Student: A phenylalanine on one of the target's strands has several binder side chains gathered around it. The target is an SSI family serine proteinase inhibitor from Streptosporangiaceae, and the design is a 74-residue minibinder.

Target: MKARTKSLVVTVARGEAGTKPQRFALLSCSSALGTHPAPGKACPMLEKAGGDPANLQPDPAVACPMLFDPVTVTASGIWNDAYVRFEHTYGNACQLRAMTGAIFAF

Starting design: GAFDLEEYLRRHPDLTPEERIEALERYAAELKSRGVKFPPPSSPEVKRAFREVDERLDRAIARARGERPARRRR

The two are predicted to dock like this:
Amino acid sequence: MKARTKSLVVTVARGEAGTKPQRFALLSCSSALGTHPAPGKACPMLEKAGGDPANLQPDPAVACPMLFDPVTVTASGIWNDAYVRFEHTYGNACQLRAMTGAIFAF
Amino acid sequence: GAFDLEEYLRRHPDLTPEERIEALERYAAELKSRGVKFPPPSSPEVKRAFREVDERLDRAIARARGERPARRRR
Repeated sequence: MKARTKSLVVTVARGEAGTKPQRFALLSCSSALGTHPAPGKACPMLEKAGGDPANLQPDPAVACPMLFDPVTVTASGIWNDAYVRFEHTYGNACQLRAMTGAIFAF
Repeated sequence: GAFDLEEYLRRHPDLTPEERIEALERYAAELKSRGVKFPPPSSPEVKRAFREVDERLDRAIARARGERPARRRR
């Protein structure tokens, strides 16, 4: 059985568009190589979501402030030989962390 | 000028796993060359992986810039 590629470039940008990110990481869930600070926390979440952050299951018990300080994230890459592309704007960093866990926590 | 990873992968469905990683790294290299920052590595294991990838991205950046390596000239 061949190892399948499970690797994403993930970005974080302030504001409502992902076109000028401030930070990025290479997240690999199929190898030890990458630049993400916590692949051991991010990769299990992505495995449960089939590599697509749109399928993440948030923790509904997390309460976040009502502050509107938007952050836009993207994920682009390969998961089991399929192209993955995700872009979403969260109302603030707390909401981002609550919805996506460690995946964009950098 | 931005590299369109989605279009590239769609146009080349028969790439090997290594070639797909190279395409992904080309996209990551473009981000780095634009000044987008990496997170700092959080552990010794992550630090080693970080250095290896970071060096590969720098080589990809040099190749993309028309092979103008500044190594001998300082």

How do they fit together?

Tutor: That is target Phe24. The binder's second helix and following loop cover it and the neighbouring strands, its first helix meets target Ile78 and Tyr83, and its third follows the target loop around Leu33 and Thr35. All structures and binding changes here are computed predictions, not laboratory measurements.

Student: The first trial makes two binder substitutions, Ala49→Met/Ala70→Pro. What happens?

Tutor: The modelled interaction gets much weaker. Binder Ala49 rests against target Leu33, while Ala70 has no lasting target contact. The variant cannot be placed reliably, so contacts cannot say which substitution is responsible.

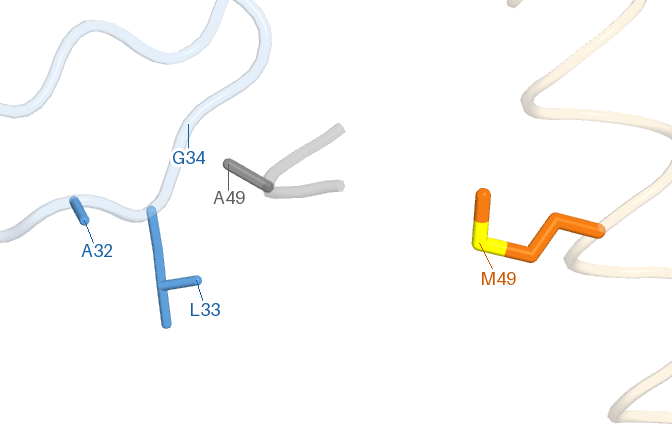
Ala49→Met is overlaid on the earlier pose, with the old side chain gray, the new one orange, and target Ala32, Leu33 and Gly34 blue. These views use one predicted model apiece and draw its polar contacts as dashes; the text follows the consensus of the predictions, so the two can differ.

Student: What about Leu31→Val/Val53→Ile?

Tutor: That is predicted to be severely damaging, and no dependable pose emerges. Binder Leu31 touches target Phe24, and binder Val53 fits against target Leu26 and residues 33 to 35. Shortening one and enlarging the other may spoil a close fit.

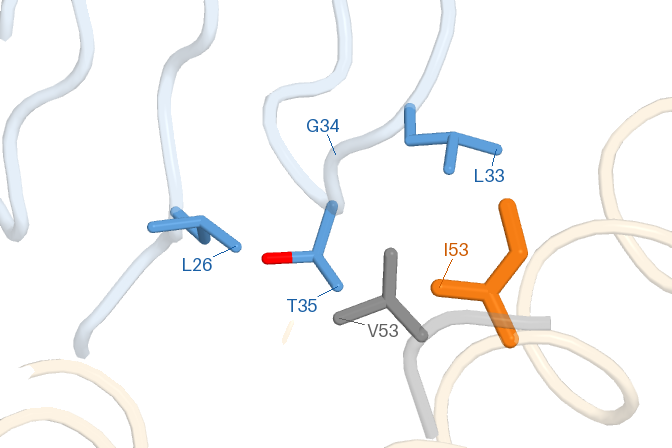
Val53→Ile is overlaid on the earlier pose beside target Leu26, Leu33, Gly34 and Thr35.

Student: And Val46→Gln/Phe50→Tyr, in the third helix?

Tutor: The modelled interaction gets stronger, making this the best design so far. Binder Val46 hardly reaches the target, whereas glutamine hydrogen-bonds to the backbone of target Pro37. Binder Tyr50 exchanges phenylalanine's backbone bond with target Gly34 for a bond to the backbone of Thr35, and lies against both. Polar tips plausibly suit this loop's exposed backbone, though neither substitution can take sole credit.

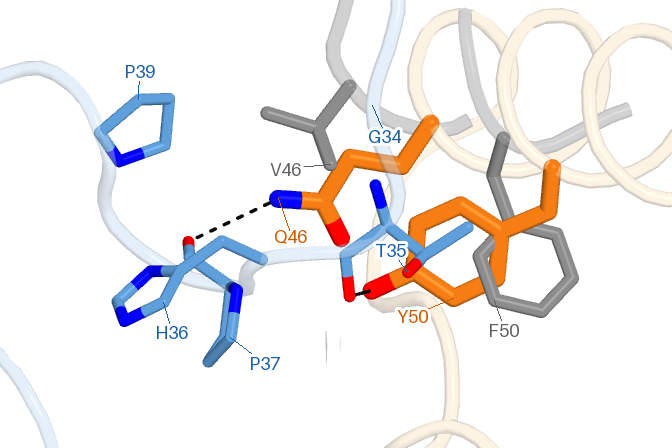
Val46→Gln and Phe50→Tyr appear with target Gly34, Thr35, His36 and Pro37.

Student: Building on that, what does Tyr27→Ser/Pro39→Tyr do?

Tutor: It weakens the modelled interaction. Serine gives up the second helix's ring contact with target Val9 and Ser76. In the binder loop, Tyr39 keeps proline's contacts with target Pro37 and Phe106 and gains a backbone bond to target Phe24, but leaves Ala25. Lost packing or lost loop rigidity could be the cause.

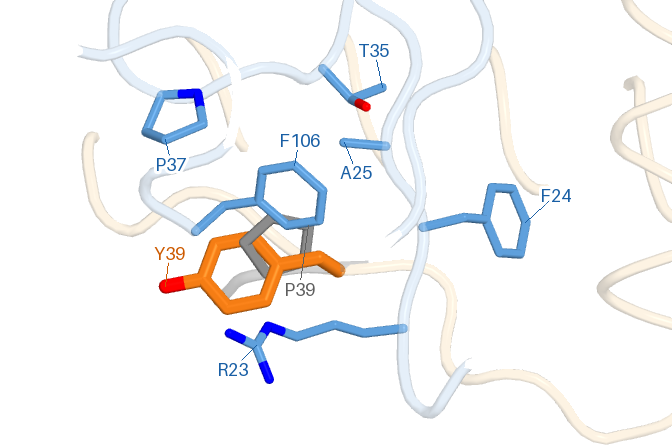
Pro39→Tyr is shown with target Phe24, Ala25, Pro37 and Phe106.

Student: How does Tyr27→Phe/Ala49→Met fare?

Tutor: It is predicted to be advantageous, and both substitutions join the best design so far. Binder Phe27 still covers target Val9 and Ser76, so the hydroxyl seems dispensable. Binder Met49 settles against target Leu33, which alanine only grazes in the preceding design, pairing two hydrophobic side chains. This suggests the first trial's trouble comes from Pro70 or the different background.

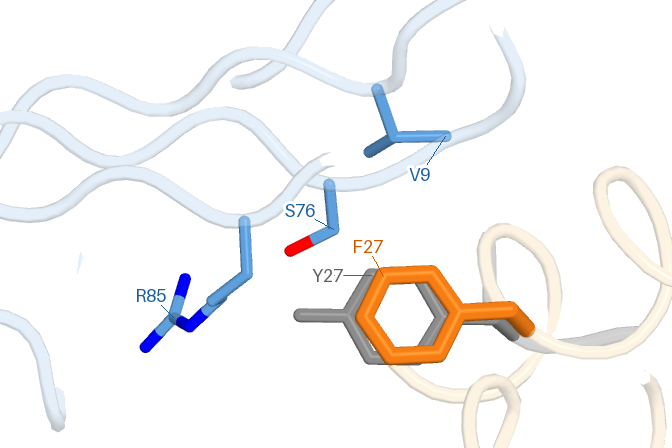
Tyr27→Phe appears beside target Val9 and Ser76.

Student: From there, what about Val36→Ala/Met49→Lys?

Tutor: The modelled interaction is about unchanged, so neither is kept. In the binder loop, Ala36 retains target Pro21 and Phe24 but loses Arg23. Binder Lys49 trades packing on target Leu33 for a hydrogen bond to the backbone of target Ala32, perhaps an even exchange.

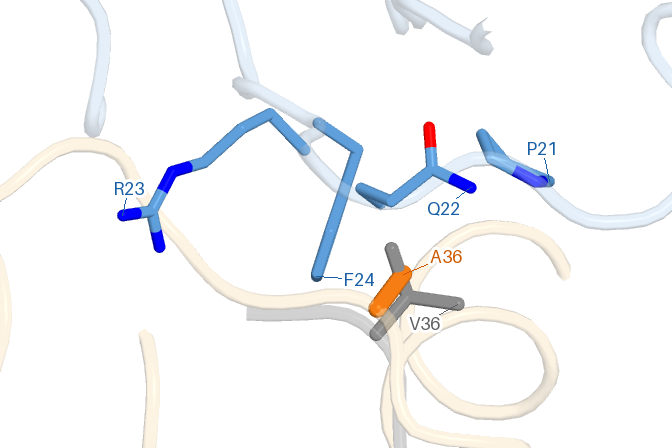
Val36→Ala is shown with target Pro21, Arg23 and Phe24.

Student: And Glu6→Val/Val36→Tyr?

Tutor: The pair is predicted to be tolerated, without a gain to carry forward. In the first helix, Val6 keeps target Tyr83 and adds Arg85. Binder Tyr36 leaves target Pro21, reaches Thr11 and hydrogen-bonds to Gln22. Binder Arg20 loses its salt bridge to target Asp81, possibly offsetting these additions.

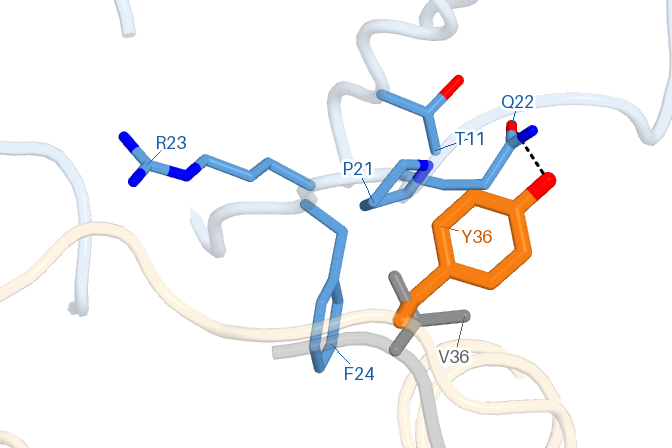
Val36→Tyr appears with target Thr11, Gln22 and Phe24.

Student: What comes of Glu6→Leu/Arg20→Asp?

Tutor: Predicted binding stays level, and the best design so far stands. Binder Leu6 moves from target Tyr83 to Arg85. In the second helix, Asp20 cannot form arginine's salt bridge with target Asp81, but it keeps target Ile78 and hydrogen-bonds to Thr5, which may compensate.

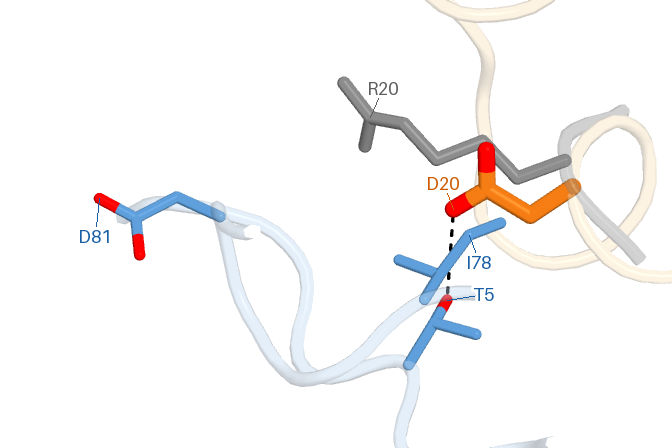
Arg20→Asp is shown among target Thr5, Ile78 and Asp81.

Student: How about Arg20→Met/Tyr50→Phe?

Tutor: This too is predicted to be tolerated, though it is not adopted. Binder Met20 lies against target Thr5, Ile78 and Asp81 without a salt bridge. Binder Phe50 stays on target Gly34 and Thr35 but lacks tyrosine's bonds to the backbone of Thr35 and His36. Those polar links apparently are not essential here.

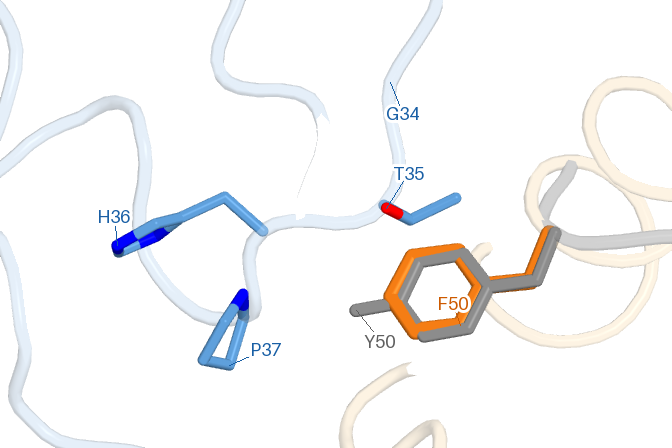
Tyr50→Phe appears beside target Gly34, Thr35 and His36.

Student: And Pro39→Lys/Tyr50→Leu?

Tutor: Here the modelled interaction gets weaker. Like tyrosine before it, binder Lys39 gains a backbone bond to target Phe24 and loses Ala25. Binder Leu50 touches only target Thr35, with no hydrogen bonds. Proline's shape, the aromatic ring at 50, or both may matter.

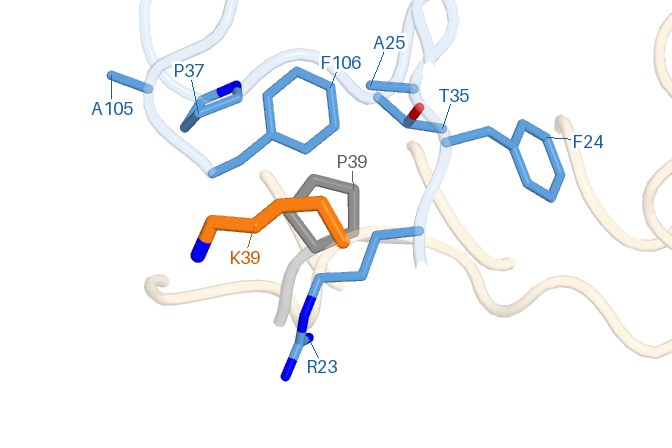
Pro39→Lys is shown with target Phe24, Ala25, Pro37 and Phe106.

Student: What does Arg20→Ile/Lys32→Asn do?

Tutor: It makes the modelled interaction far weaker. Binder Ile20 keeps target Ile78 but loses Asp81, while binder Asn32 meets target Phe24, which lysine only brushes. Elsewhere, contacts with target Leu26, Ser76 and Tyr83 slip. Other variants manage without the salt bridge, so a likelier cause may be that branched isoleucine or helix-disfavouring asparagine disturbs the second helix.

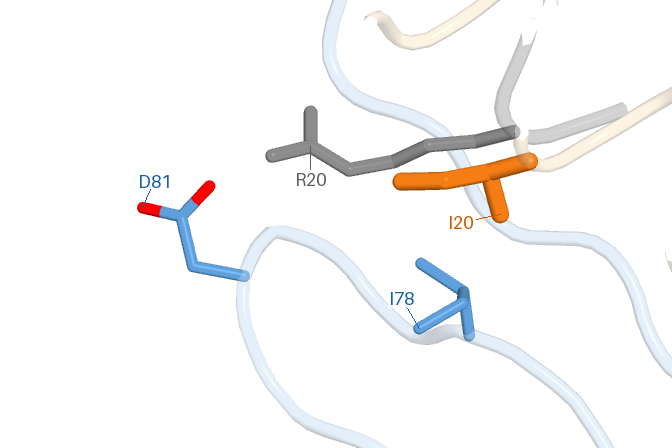
Arg20→Ile appears with target Ile78 and Asp81.

Student: What about Leu9→Phe/Glu52→Ala?

Tutor: No real change is predicted, so both are set aside. In the first helix, Phe9 covers target Ile78 and Tyr83 as leucine does, suggesting room for either hydrophobic shape. In the third, Ala52 drops glutamate's contact with target Leu33 at no evident net cost.

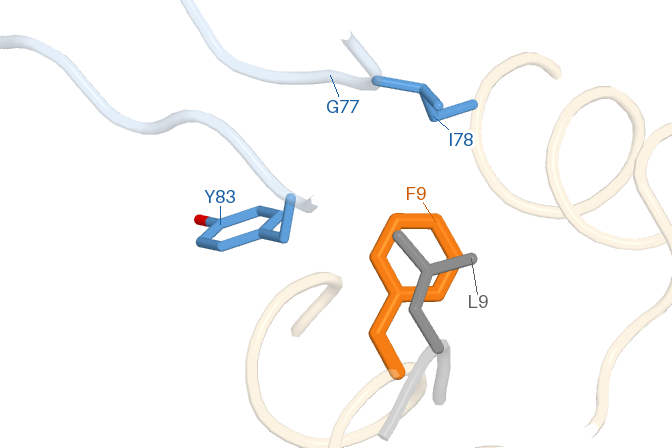
Leu9→Phe is shown against target Ile78 and Tyr83.

Student: And Lys32→Leu/Leu57→Phe?

Tutor: That pair is predicted to be damaging. Binder Leu32 now presses on target Phe24, and binder Phe57 reaches target Leu26 as well as Phe24. However, binder Leu9 loses target Ile78, binder Leu24 loses target Leu26, and binder Arg34 loses its bond to the backbone of target Thr19. The new packing may displace the old.

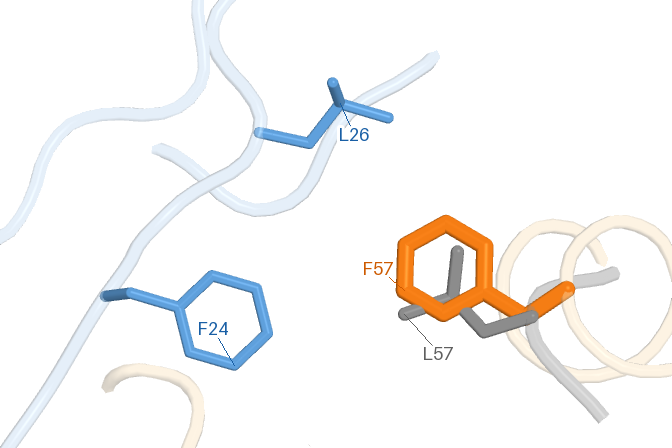
Leu57→Phe appears beside target Phe24 and Leu26.

Student: How does Glu6→Lys/Leu24→Tyr turn out?

Tutor: The modelled interaction holds steady, and nothing is carried forward. Binder Lys6 stays on target Tyr83 despite the reversed charge. In the second helix, Tyr24 keeps leucine's contacts with target Ser7, Leu8, Val9 and Leu26, and adds hydrogen bonds to the backbone of target Leu8 and Leu27. Those bonds may only repay the cost of burying a hydroxyl.

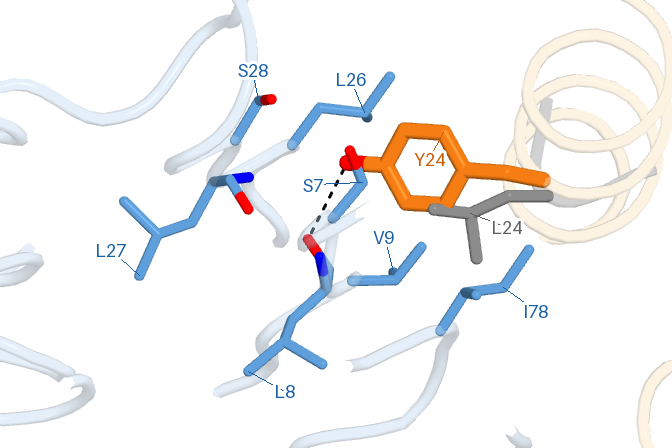
Leu24→Tyr is shown with target Ser7, Leu8, Val9, Leu26 and Leu27.

Student: What about Ile21→Glu/Lys32→Asp?

Tutor: The modelled interaction weakens sharply, leaving no trustworthy pose. Beforehand, binder Ile21 rests on target Thr5 and binder Lys32 skims target Phe24. Carboxylates may be costly to shield from water at these spots, but there are no new contacts to check that against.

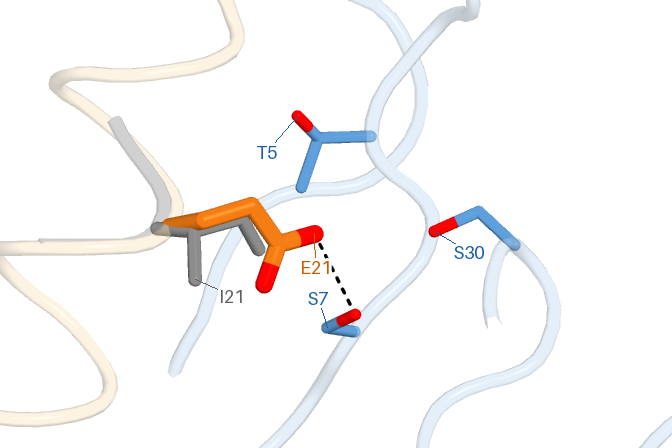
Ile21→Glu is overlaid on the earlier pose near target Thr5, Ser7 and Ser30.

Student: And Leu9→Gln/Ala28→Phe?

Tutor: It is predicted to be highly damaging, and again the binder's placement is uncertain. Glutamine puts a polar group where leucine covers target Ile78 and Tyr83. Binder Ala28 sits just off target Val9 and Phe24, where a ring might wedge the proteins apart. Either could explain it.

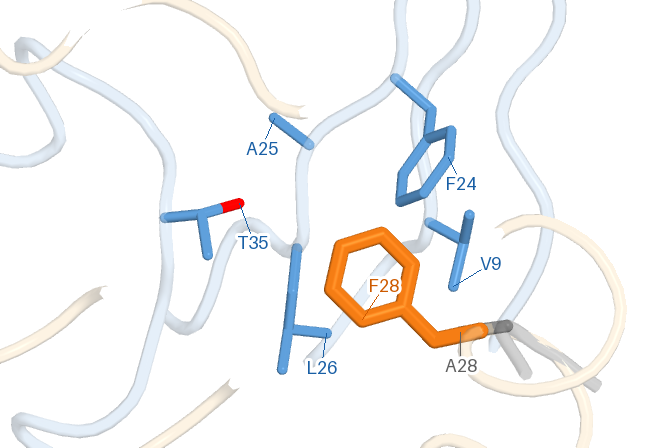
Ala28→Phe is overlaid on the earlier pose near target Val9, Phe24 and Leu26.

Student: What happens with Glu6→Arg/Leu31→Ile?

Tutor: Together they are predicted to be tolerated, leaving the best design so far in place. Binder Arg6 still meets target Tyr83, and binder Ile31 still meets target Phe24. Isoleucine preserves leucine's size and hydrophobicity, which seems sufficient.

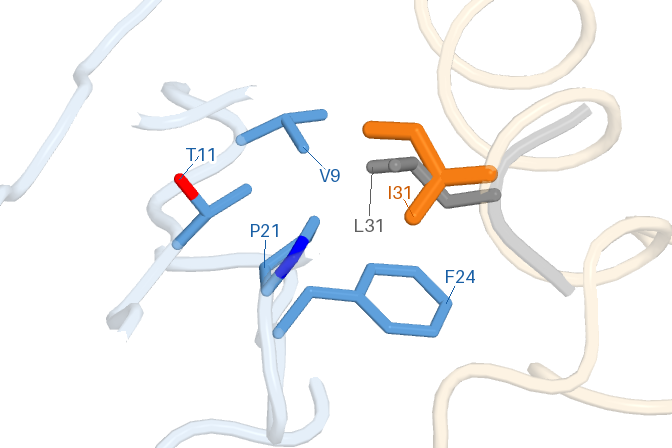
Leu31→Ile appears with target Val9, Pro21 and Phe24.

Student: How about Glu6→Asp/Glu52→Lys?

Tutor: A weaker modelled interaction results. Binder Asp6 shifts from target Tyr83 to Arg85, and binder Lys52 nearly loses target Leu33. Similar losses are tolerated in other trials, so the contacts do not really explain this one.

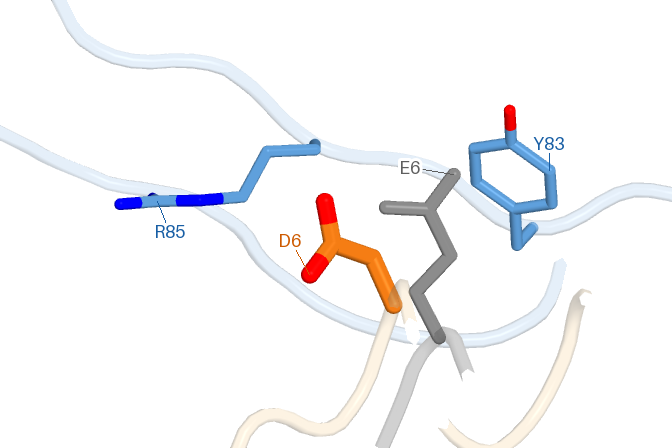
Glu6→Asp is shown beside target Tyr83 and Arg85.

Student: And Glu6→His/Leu24→Lys?

Tutor: The modelled interaction gets much weaker, and the binder shifts position. Binder His6 leaves target Tyr83, and binder Lys24 abandons the patch around target Val9 and Leu26. Since position 6 accepts varied side chains, a charge on that hydrophobic patch is the likelier cause.

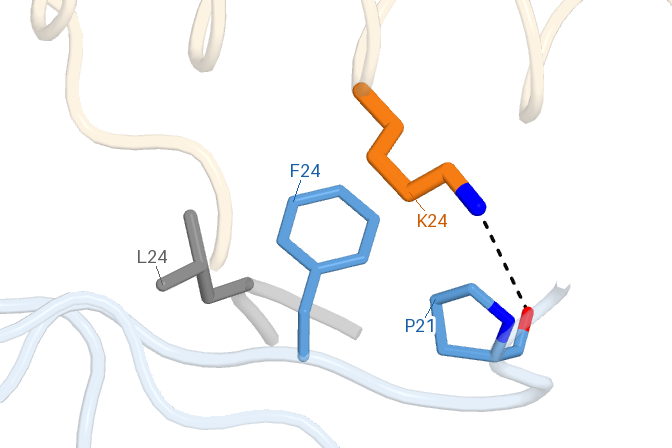
Leu24→Lys is shown near target Pro21 and Phe24, with the old binder overlaid on the new pose.

Student: Which design is best overall?

Tutor: The one carrying Tyr27→Phe/Val46→Gln/Ala49→Met/Phe50→Tyr. Its modelled interaction is far stronger than the starting design's, and its interface is predicted with confidence.

Final design: GAFDLEEYLRRHPDLTPEERIEALERFAAELKSRGVKFPPPSSPEQKRMYREVDERLDRAIARARGERPARRRR

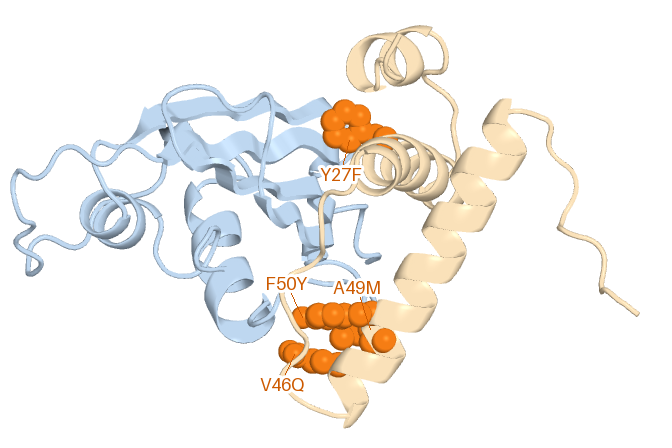
The whole final complex shows the target in pale blue, the binder in pale orange, and side chains that differ from the start as orange spheres.

Student: So what does this target want from a binder?

Tutor: The predictions favor hydrophobic cover over its strands: leucine or phenylalanine at binder position 9 for target Ile78 and Tyr83, leucine or tyrosine at binder 24 and a ring at 27 for target Val9, and binder Leu31, Phe38 and Leu57 around target Phe24. Along the target loop, they favor binder Pro39, Gln46 reaching the backbone, a long side chain at 49 and an aromatic at 50. Binder positions 6, 20 and 36 accept more variety, though not every choice at 6 or 20 fares well.

Because the substitutions come in pairs, the warnings are inferences. In the binder, avoid charge at 21 or 24, a polar residue at 9, extra bulk at 28, 53 or 57, and replacing Lys32 or Pro39. Added contacts appear most useful when the existing hydrophobic packing stays seated.